# Reading the surface of Nob1, swap by swap

A lysine sits on an accessible strand of Nob1, an endoribonuclease from Euryarchaeota. It offers a binder both a charged tip and a long hydrocarbon stem, with backbone on either side available for hydrogen bonds. Here an 87-residue minibinder is varied against this site. All structures and outcomes come from computation rather than measurement, so experiments could tell a different story.

Target sequence: MNLVKFVLDSSAFIGGFLPEEDEYFTVHEVIGEIEDDQSKERFSYFLSSGKITIKEPNSELVREVTKNAQATGDKLSLTDIKLIALAIELDSFIISEDYGIQNVSSTMNVKSKSIRESGIKKIINWEYYCMGCRKIYSKDKKTCQDCGSIIKRRPKFKKH

Starting binder: EIKVNVKGFEITIDEGMYVTGKGKNLEKFIKVLEKIAKKIKDKKVKKALEENIEDLKEIKKYLKGYKNANVSIPVSEEVLKKLLEEV

This is the structural model for those sequences.
Amino acid sequence: MNLVKFVLDSSAFIGGFLPEEDEYFTVHEVIGEIEDDQSKERFSYFLSSGKITIKEPNSELVREVTKNAQATGDKLSLTDIKLIALAIELDSFIISEDYGIQNVSSTMNVKSKSIRESGIKKIINWEYYCMGCRKIYSKDKKTCQDCGSIIKRRPKFKKH
Amino acid sequence: EIKVNVKGFEITIDEGMYVTGKGKNLEKFIKVLEKIAKKIKDKKVKKALEENIEDLKEIKKYLKGYKNANVSIPVSEEVLKKLLEEV
Repeated sequence: MNLVKFVLDSSAFIGGFLPEEDEYFTVHEVIGEIEDDQSKERFSYFLSSGKITIKEPNSELVREVTKNAQATGDKLSLTDIKLIALAIELDSFIISEDYGIQNVSSTMNVKSKSIRESGIKKIINWEYYCMGCRKIYSKDKKTCQDCGSIIKRRPKFKKH
Repeated sequence: EIKVNVKGFEITIDEGMYVTGKGKNLEKFIKVLEKIAKKIKDKKVKKALEENIEDLKEIKKYLKGYKNANVSIPVSEEVLKKLLEEV
């Protein structure tokens, strides 16, 4: 059985997706679009585990998508164009909430889905835990009320 | 797909002419690509390779400490041939 390929824009990482068994790709410009610390930590965690590959698209396909976007009048960034080009090359789904990406993808027969439609699970919350006593807090704190040790945060995973 | 050892680090070459490597080897990979770029005479091929090198340098800053991250770039046939000569 072949695994499904997904090309992810920044909205997938900001929205807190949880990668599973499928293949996940993005372009390097997405790194700069993820500005909040929680999303950066999730992105970095999944990159370091090998779950997400940073893959740069072929420049010929980038030019082709650029022409198509100009023809439709959609205002797409270089990042958006590269994501669509990568999705064409990989014959993948592109996961985005951006109407411009969805519109241009449709005209080029690229499969697009929103995060909800993709079946990709979200990381709902961060949890905050004490390094000393392991107590869990729902809010960001610098130090533990019980033992005074440093509080750190980690992604909270859904359980079966 | 084929796996190749280039000067003590591994890369994977796929059917789409992509070269994939691990973040831990990114600095070494960049150095090899810079050496190859100096040897490329075709201006379009050289410019494309130089752009990929700059992309890899930006990625390297983000991946500091993330040794197992996968990074993949497209290469021309000429670049691939020269890369294989470094084996």

That lysine is Nob1's K55. The binder's fourth strand runs beside it, with N70 and S72 making backbone hydrogen bonds to the target, while Y18 lies against the lysine itself. The binder's second helix and the following loop cover Nob1's H28, I31, S44 and L47.

Each mutant is compared with the reference, the best design so far. Residues belong to the binder unless marked as the target's.

## 1. Y66L

Q: What does Y66L do in the loop after the second helix?

A: It is predicted to improve binding and becomes the reference. The tyrosine rests on Nob1's S44, whereas leucine lightly brushes the target's S44, L47 and S48. A smaller aliphatic side chain may fit this helical surface more comfortably.

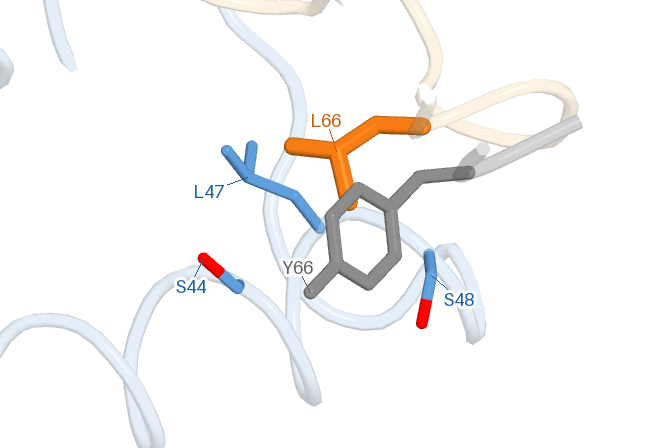
Y66L, with the old side chain in gray, the new one in orange, and target residues S44, L47 and S48 in blue. Each close-up shows one of several predicted models, with close polar atoms joined by dashes; the text follows the consensus of the predictions, so the two can differ.

## 2. I59L, L66Q, P74H

Q: How do I59L, L66Q and P74H fare together?

A: They are expected to hurt badly, so the reference stays. In it, helix residue I59 meets Nob1's H28, I54 and E56, L66 skims the target helix, and strand residue P74 sits against Nob1's E56 and N58. The mutant has no reliable bound arrangement, and no single swap can be blamed.

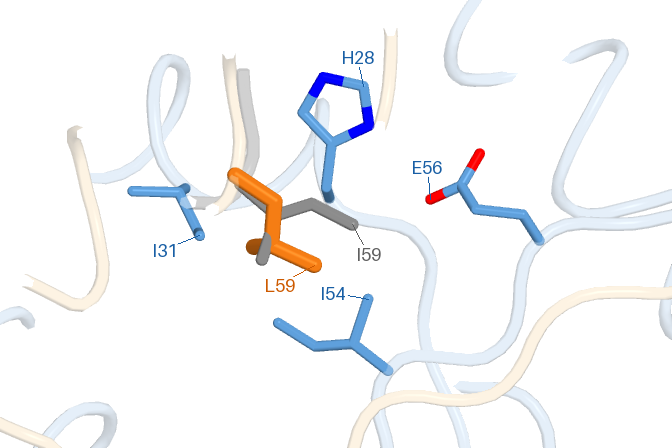
I59L beside target residues H28, I31, I54 and E56.

## 3. D55E, Y62A

Q: What follows from D55E and Y62A in the second helix?

A: The pair is computed to be favorable and is kept. D55 leans on Nob1's H28 and E56, while the longer E55 forms a salt bridge with Nob1's K82, despite the target's acidic E29 and E56 nearby. A62 retains the tyrosine's contact with Nob1's I31, and E58 settles against Nob1's H28. The salt bridge may contribute, but neither swap is tested alone.

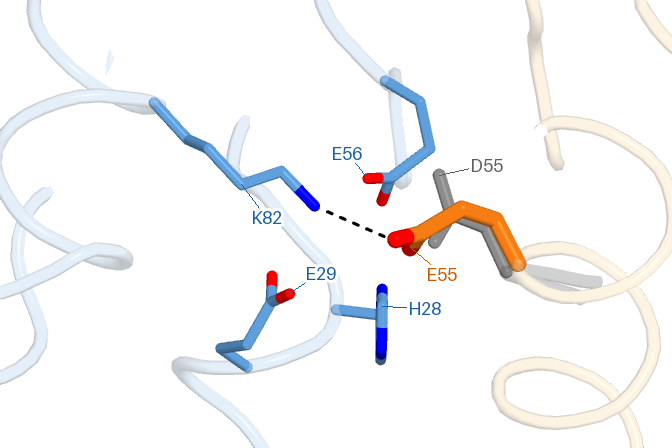
D55E among target residues H28, E29, E56 and K82.

## 4. G16K, Y18F, K28R

Q: What about combining G16K, Y18F and K28R?

A: This set is expected to help, and all three carry forward. On the third strand, F18 keeps a ring against Nob1's K55 and E89 but gives up the tyrosine's hydrogen bond to the backbone of Nob1's E56, which therefore seems dispensable. Loop position 16 grazes Nob1's E89 before and after, and position 28 in the first helix makes no lasting contact. These contacts do not explain the gain.

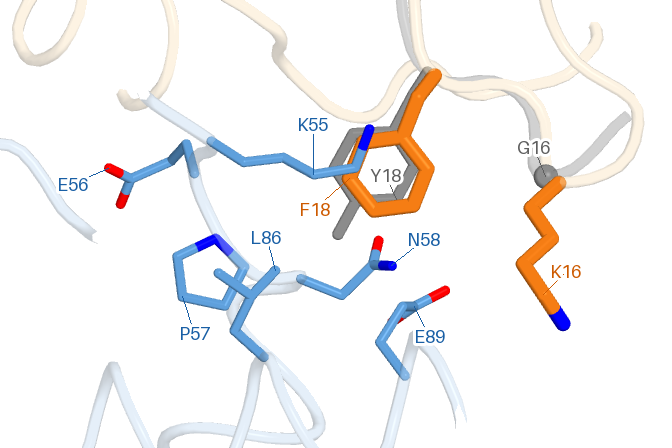
Y18F and G16K with target residues including K55, E56 and E89.

## 5. L63V, A69E, N70P

Q: How does the design respond to L63V, A69E and N70P?

A: Binding is predicted to be severely impaired, and the swaps are dropped. In the reference, L63 and A69 lie by Nob1's L47, and N70 pairs with the backbone of Nob1's I54. The mutant cannot be placed with confidence. Proline lacks the amide hydrogen used in strand pairing, and glutamate puts charge beside a leucine, so either could be costly.

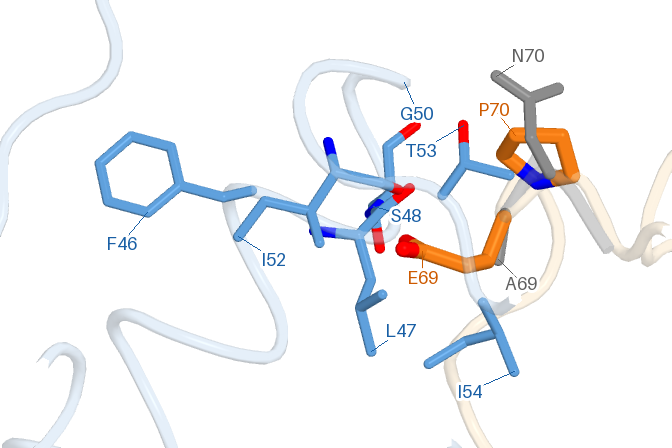
N70P and A69E, overlaid on the reference pose, near target residues L47, T53 and I54.

## 6. F18D

Q: What happens when F18D trades a ring for an acid?

A: The swap is computed to be highly unfavorable, so F18 remains. Aspartate gains a salt bridge with Nob1's K55, but loses the ring's packing and brings negative charge near Nob1's E89. The hydrogen bond from S72 to the target lysine also disappears. Covering this lysine and glutamate apparently matters more than pairing with one charge.

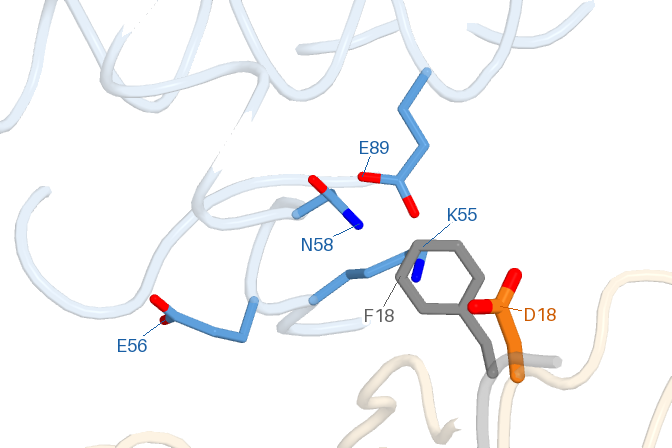
F18D facing target residues K55, E56, N58 and E89.

## 7. K16L, E58F, L66I

Q: Where do K16L, E58F and L66I take the design?

A: They are predicted to impair binding sharply and are left behind. Beforehand, K16 and E58 only brush Nob1's E89 and H28, respectively, while L66 nestles against Nob1's S44 and L47. No dependable complex emerges afterward, leaving the cause unclear.

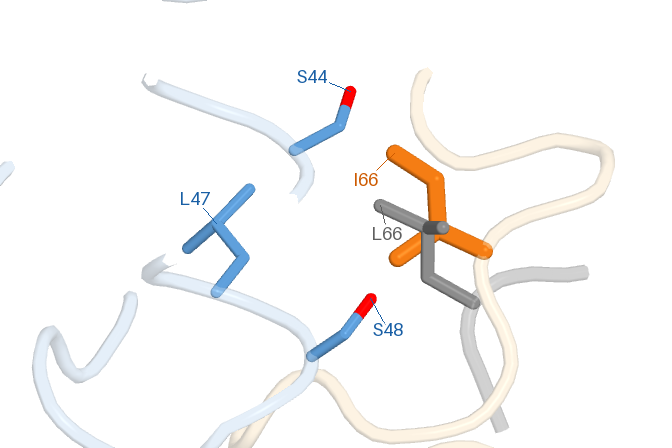
L66I, superimposed on the reference pose, with target residues S44, L47 and S48.

## 8. L63F, L66P, S72A

Q: What is the effect of L63F, L66P and S72A?

A: The trio is expected to hurt greatly, and the reference stands. There, L63 and L66 face Nob1's L47, and S72 hydrogen-bonds to Nob1's K55. The mutant's placement is uncertain, but added bulk at 63, a constrained loop at 66 and the missing hydroxyl at 72 are all plausible costs.

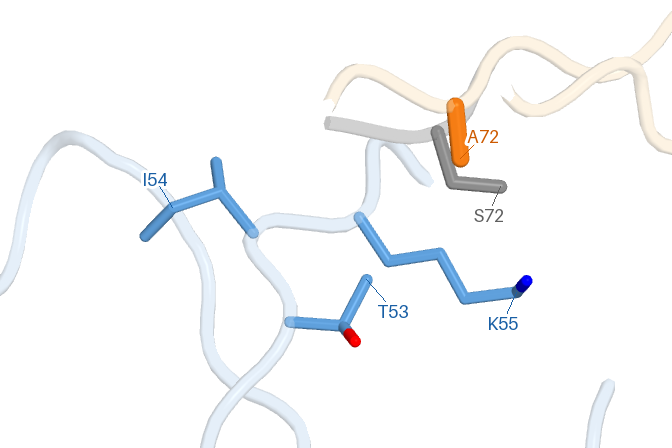
S72A, laid over the reference pose, beside target residues T53, I54 and K55.

## 9. E51D, L63Y

Q: How do E51D and L63Y play out in the second helix?

A: Computed to be strongly unfavorable, both are discarded. D51 loses a faint contact with Nob1's S59. Y63 presses on Nob1's I31 and L47 more fully than leucine does, but I59 comes off Nob1's I54 and L66 off Nob1's S44. The larger ring may wedge its neighbors away.

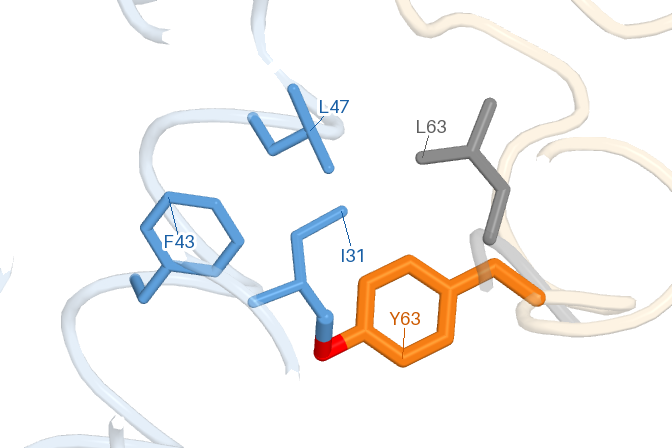
L63Y with target residues I31, F43 and L47.

## 10. D14E, I59A, S72G

Q: What comes of D14E, I59A and S72G?

A: They are predicted to impair binding heavily, and none is kept. In the reference, D14 on the second strand grazes Nob1's K55, I59 covers Nob1's H28 and I54, and S72 pairs with the target strand. The mutant yields no trustworthy pose. Alanine might leave a gap, and glycine might loosen the strand.

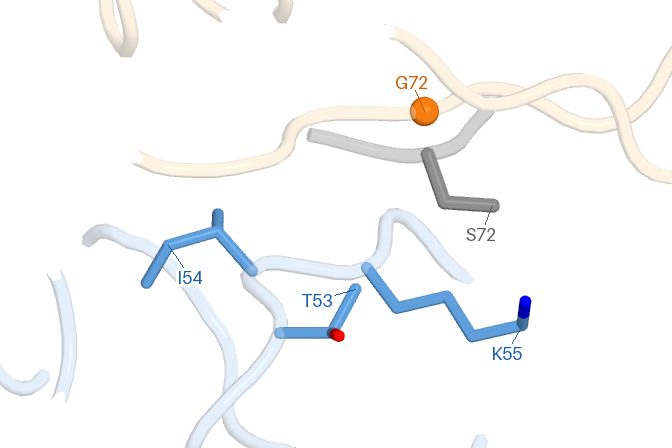
S72G, placed on the reference pose, alongside target residues T53, I54 and K55.

## 11. V75L, S76K

Q: What do V75L and S76K do at the end of the fourth strand?

A: Together they are expected to help, giving a new reference. Position 75 has no stable target contact either way, while K76, unlike serine, just reaches Nob1's E60. I59 gains contact with Nob1's E56 and A62 with Nob1's I31, though E55 loses a hydrogen bond to Nob1's H28. Charge attraction or altered internal packing could be responsible.

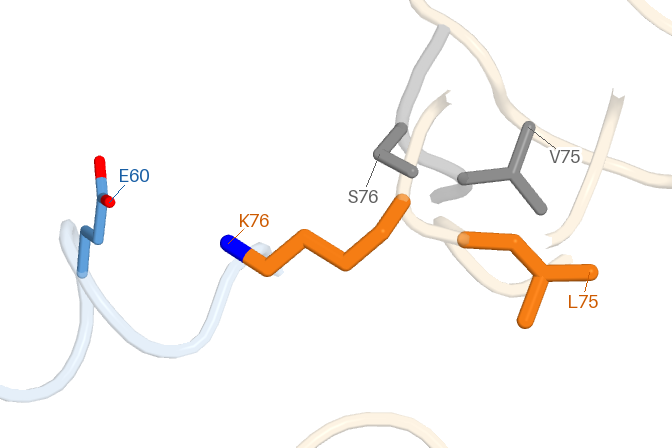
S76K and V75L with target residue E60.

## 12. E27K

Q: How does the charge reversal E27K affect things?

A: Predicted binding is essentially unchanged, and the reference keeps E27. Neither side chain at this first-helix position makes steady contact with Nob1, which probably explains the indifference.

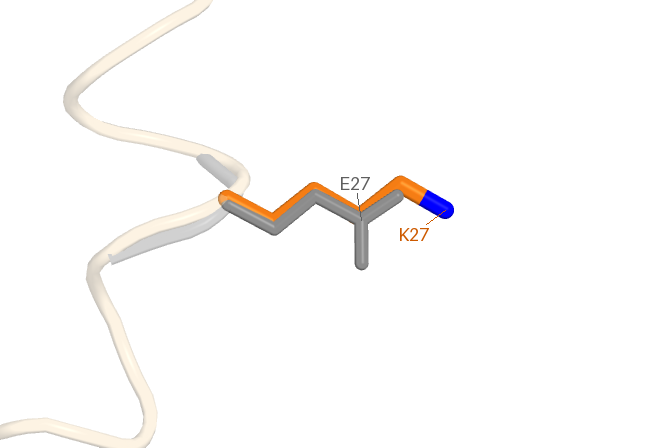
E27K, with no target residue close enough to draw.

## 13. P74R

Q: What does P74R bring to the fourth strand?

A: It is computed to be very unfavorable, so proline stays. Arginine exchanges packing against Nob1's E56 and N58 for a salt bridge with Nob1's E89. Meanwhile, K16 loses its hydrogen bond to that glutamate's backbone and approaches Nob1's like-charged K5, and L66 leaves Nob1's S44. The new ion pair seems to come at the price of a shifted interface.

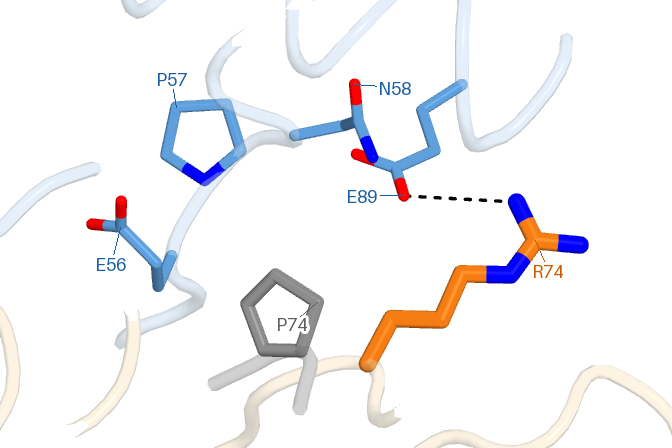
P74R amid target residues E56, P57, N58 and E89.

## 14. K7R, G23A, L26I

Q: What about K7R in a loop, with G23A and L26I in the first helix?

A: This mutant is predicted to improve binding and takes over as the reference. None of these positions steadily touches the target before or after, yet L63 now sits against Nob1's I31 and I54. Alanine favors helices more than glycine does, so an effect through the fold is possible, though unproven.

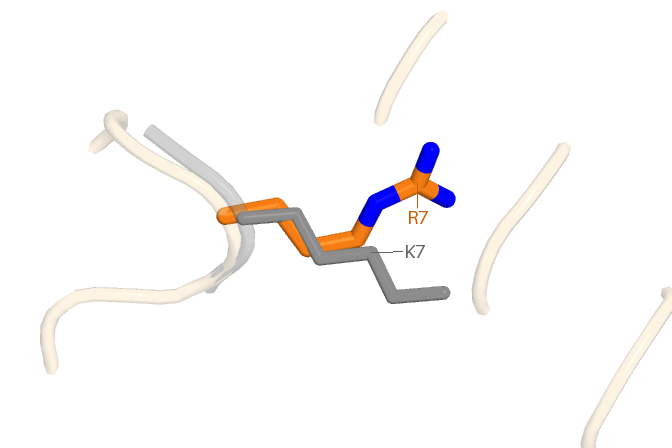
K7R, with no target residue near enough to show.

## 15. L63R

Q: How does L63R sit in the second helix?

A: It is expected to hurt severely and is rejected. Leucine contacts Nob1's I31 and I54, whereas arginine finds no lasting partner, and E55, I59 and L66 each lose packing. This nonpolar patch appears ill suited to a long, charged side chain.

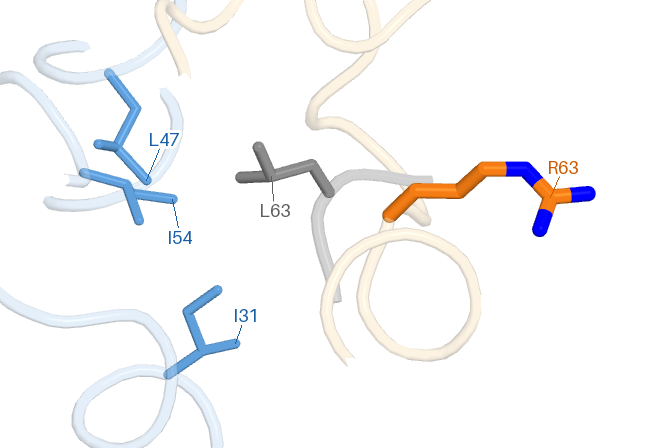
L63R with target residues I31, L47 and I54.

## 16. P74H

Q: What does P74H do on its own?

A: It is predicted to impair binding, though less drastically than P74R, and is not adopted. Histidine keeps proline's contact with Nob1's N58 but loses that with Nob1's E56. Both replacements give up this packing, suggesting that proline's compact ring suits the spot.

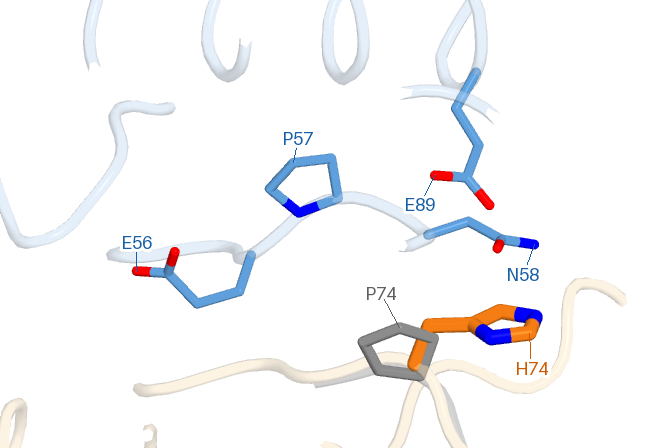
P74H next to target residues E56, P57, N58 and E89.

## 17. F18V, I59E

Q: What results from pairing F18V with I59E?

A: The combination is computed to be deeply unfavorable, and the reference holds. There, F18 covers Nob1's K55 and E89, and I59 rests on Nob1's H28 and E56. The mutant has no convincing bound position. Valine may be too short to replace the ring, and E59 may repel the target's E56.

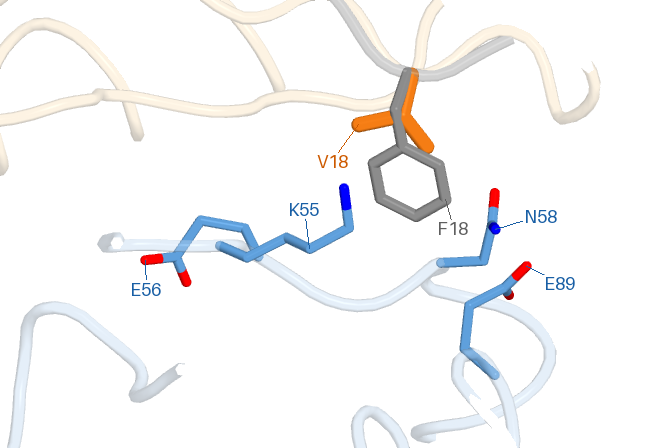
F18V, overlaid on the reference pose, with target residues K55, E56, N58 and E89.

## What Nob1 wants from a binder

The best design overall is mutant 14, predicted to bind far better than the start. It carries K7R, G16K, Y18F, G23A, L26I, K28R, D55E, Y62A, Y66L, V75L and S76K.

Final binder: EIKVNVRGFEITIDEKMFVTGKAKNIERFIKVLEKIAKKIKDKKVKKALEENIEELKEIKKALKGLKNANVSIPLKEEVLKKLLEEV

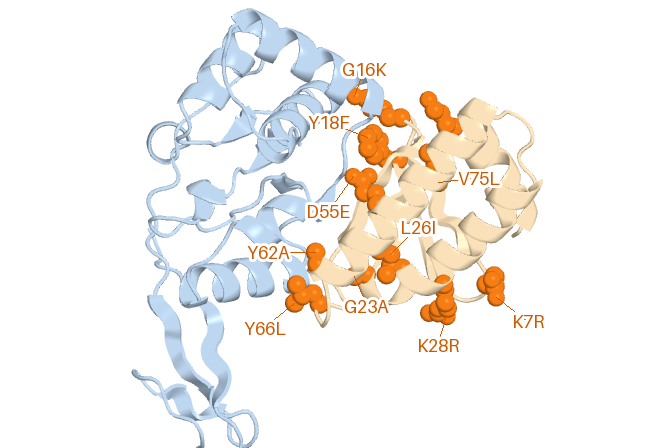
The whole final complex, with the target in pale blue, the binder in pale orange, and side chains that differ from the start as orange spheres.

The predictions favor a binder built around strand pairing, with N70 and S72 bonded to the target backbone at I54 and, for S72, also at E56. Serine at 72 adds a hydrogen bond to Nob1's K55, and proline at 74 fits against Nob1's E56 and N58. Beside them, an aromatic ring at 18 covers the target's K55 and E89.

Along the helix and loop, the favored side chains are medium-sized and aliphatic: isoleucine at 59 against Nob1's H28 and E56, leucine at 63 against Nob1's I31 and I54, and leucine at 66 against Nob1's S44 and L47. Glutamate at 55 can reach Nob1's K82. The preferences at 55, 59, 70 and 72 are less certain, since these positions change only alongside others.

The predictions argue against an acid at 18, arginine or histidine at 74, and arginine at 63, and more tentatively against aromatic bulk at 63, proline at 70 or glycine at 72. At both 18 and 74, they favor keeping close packing over trading it for a salt bridge.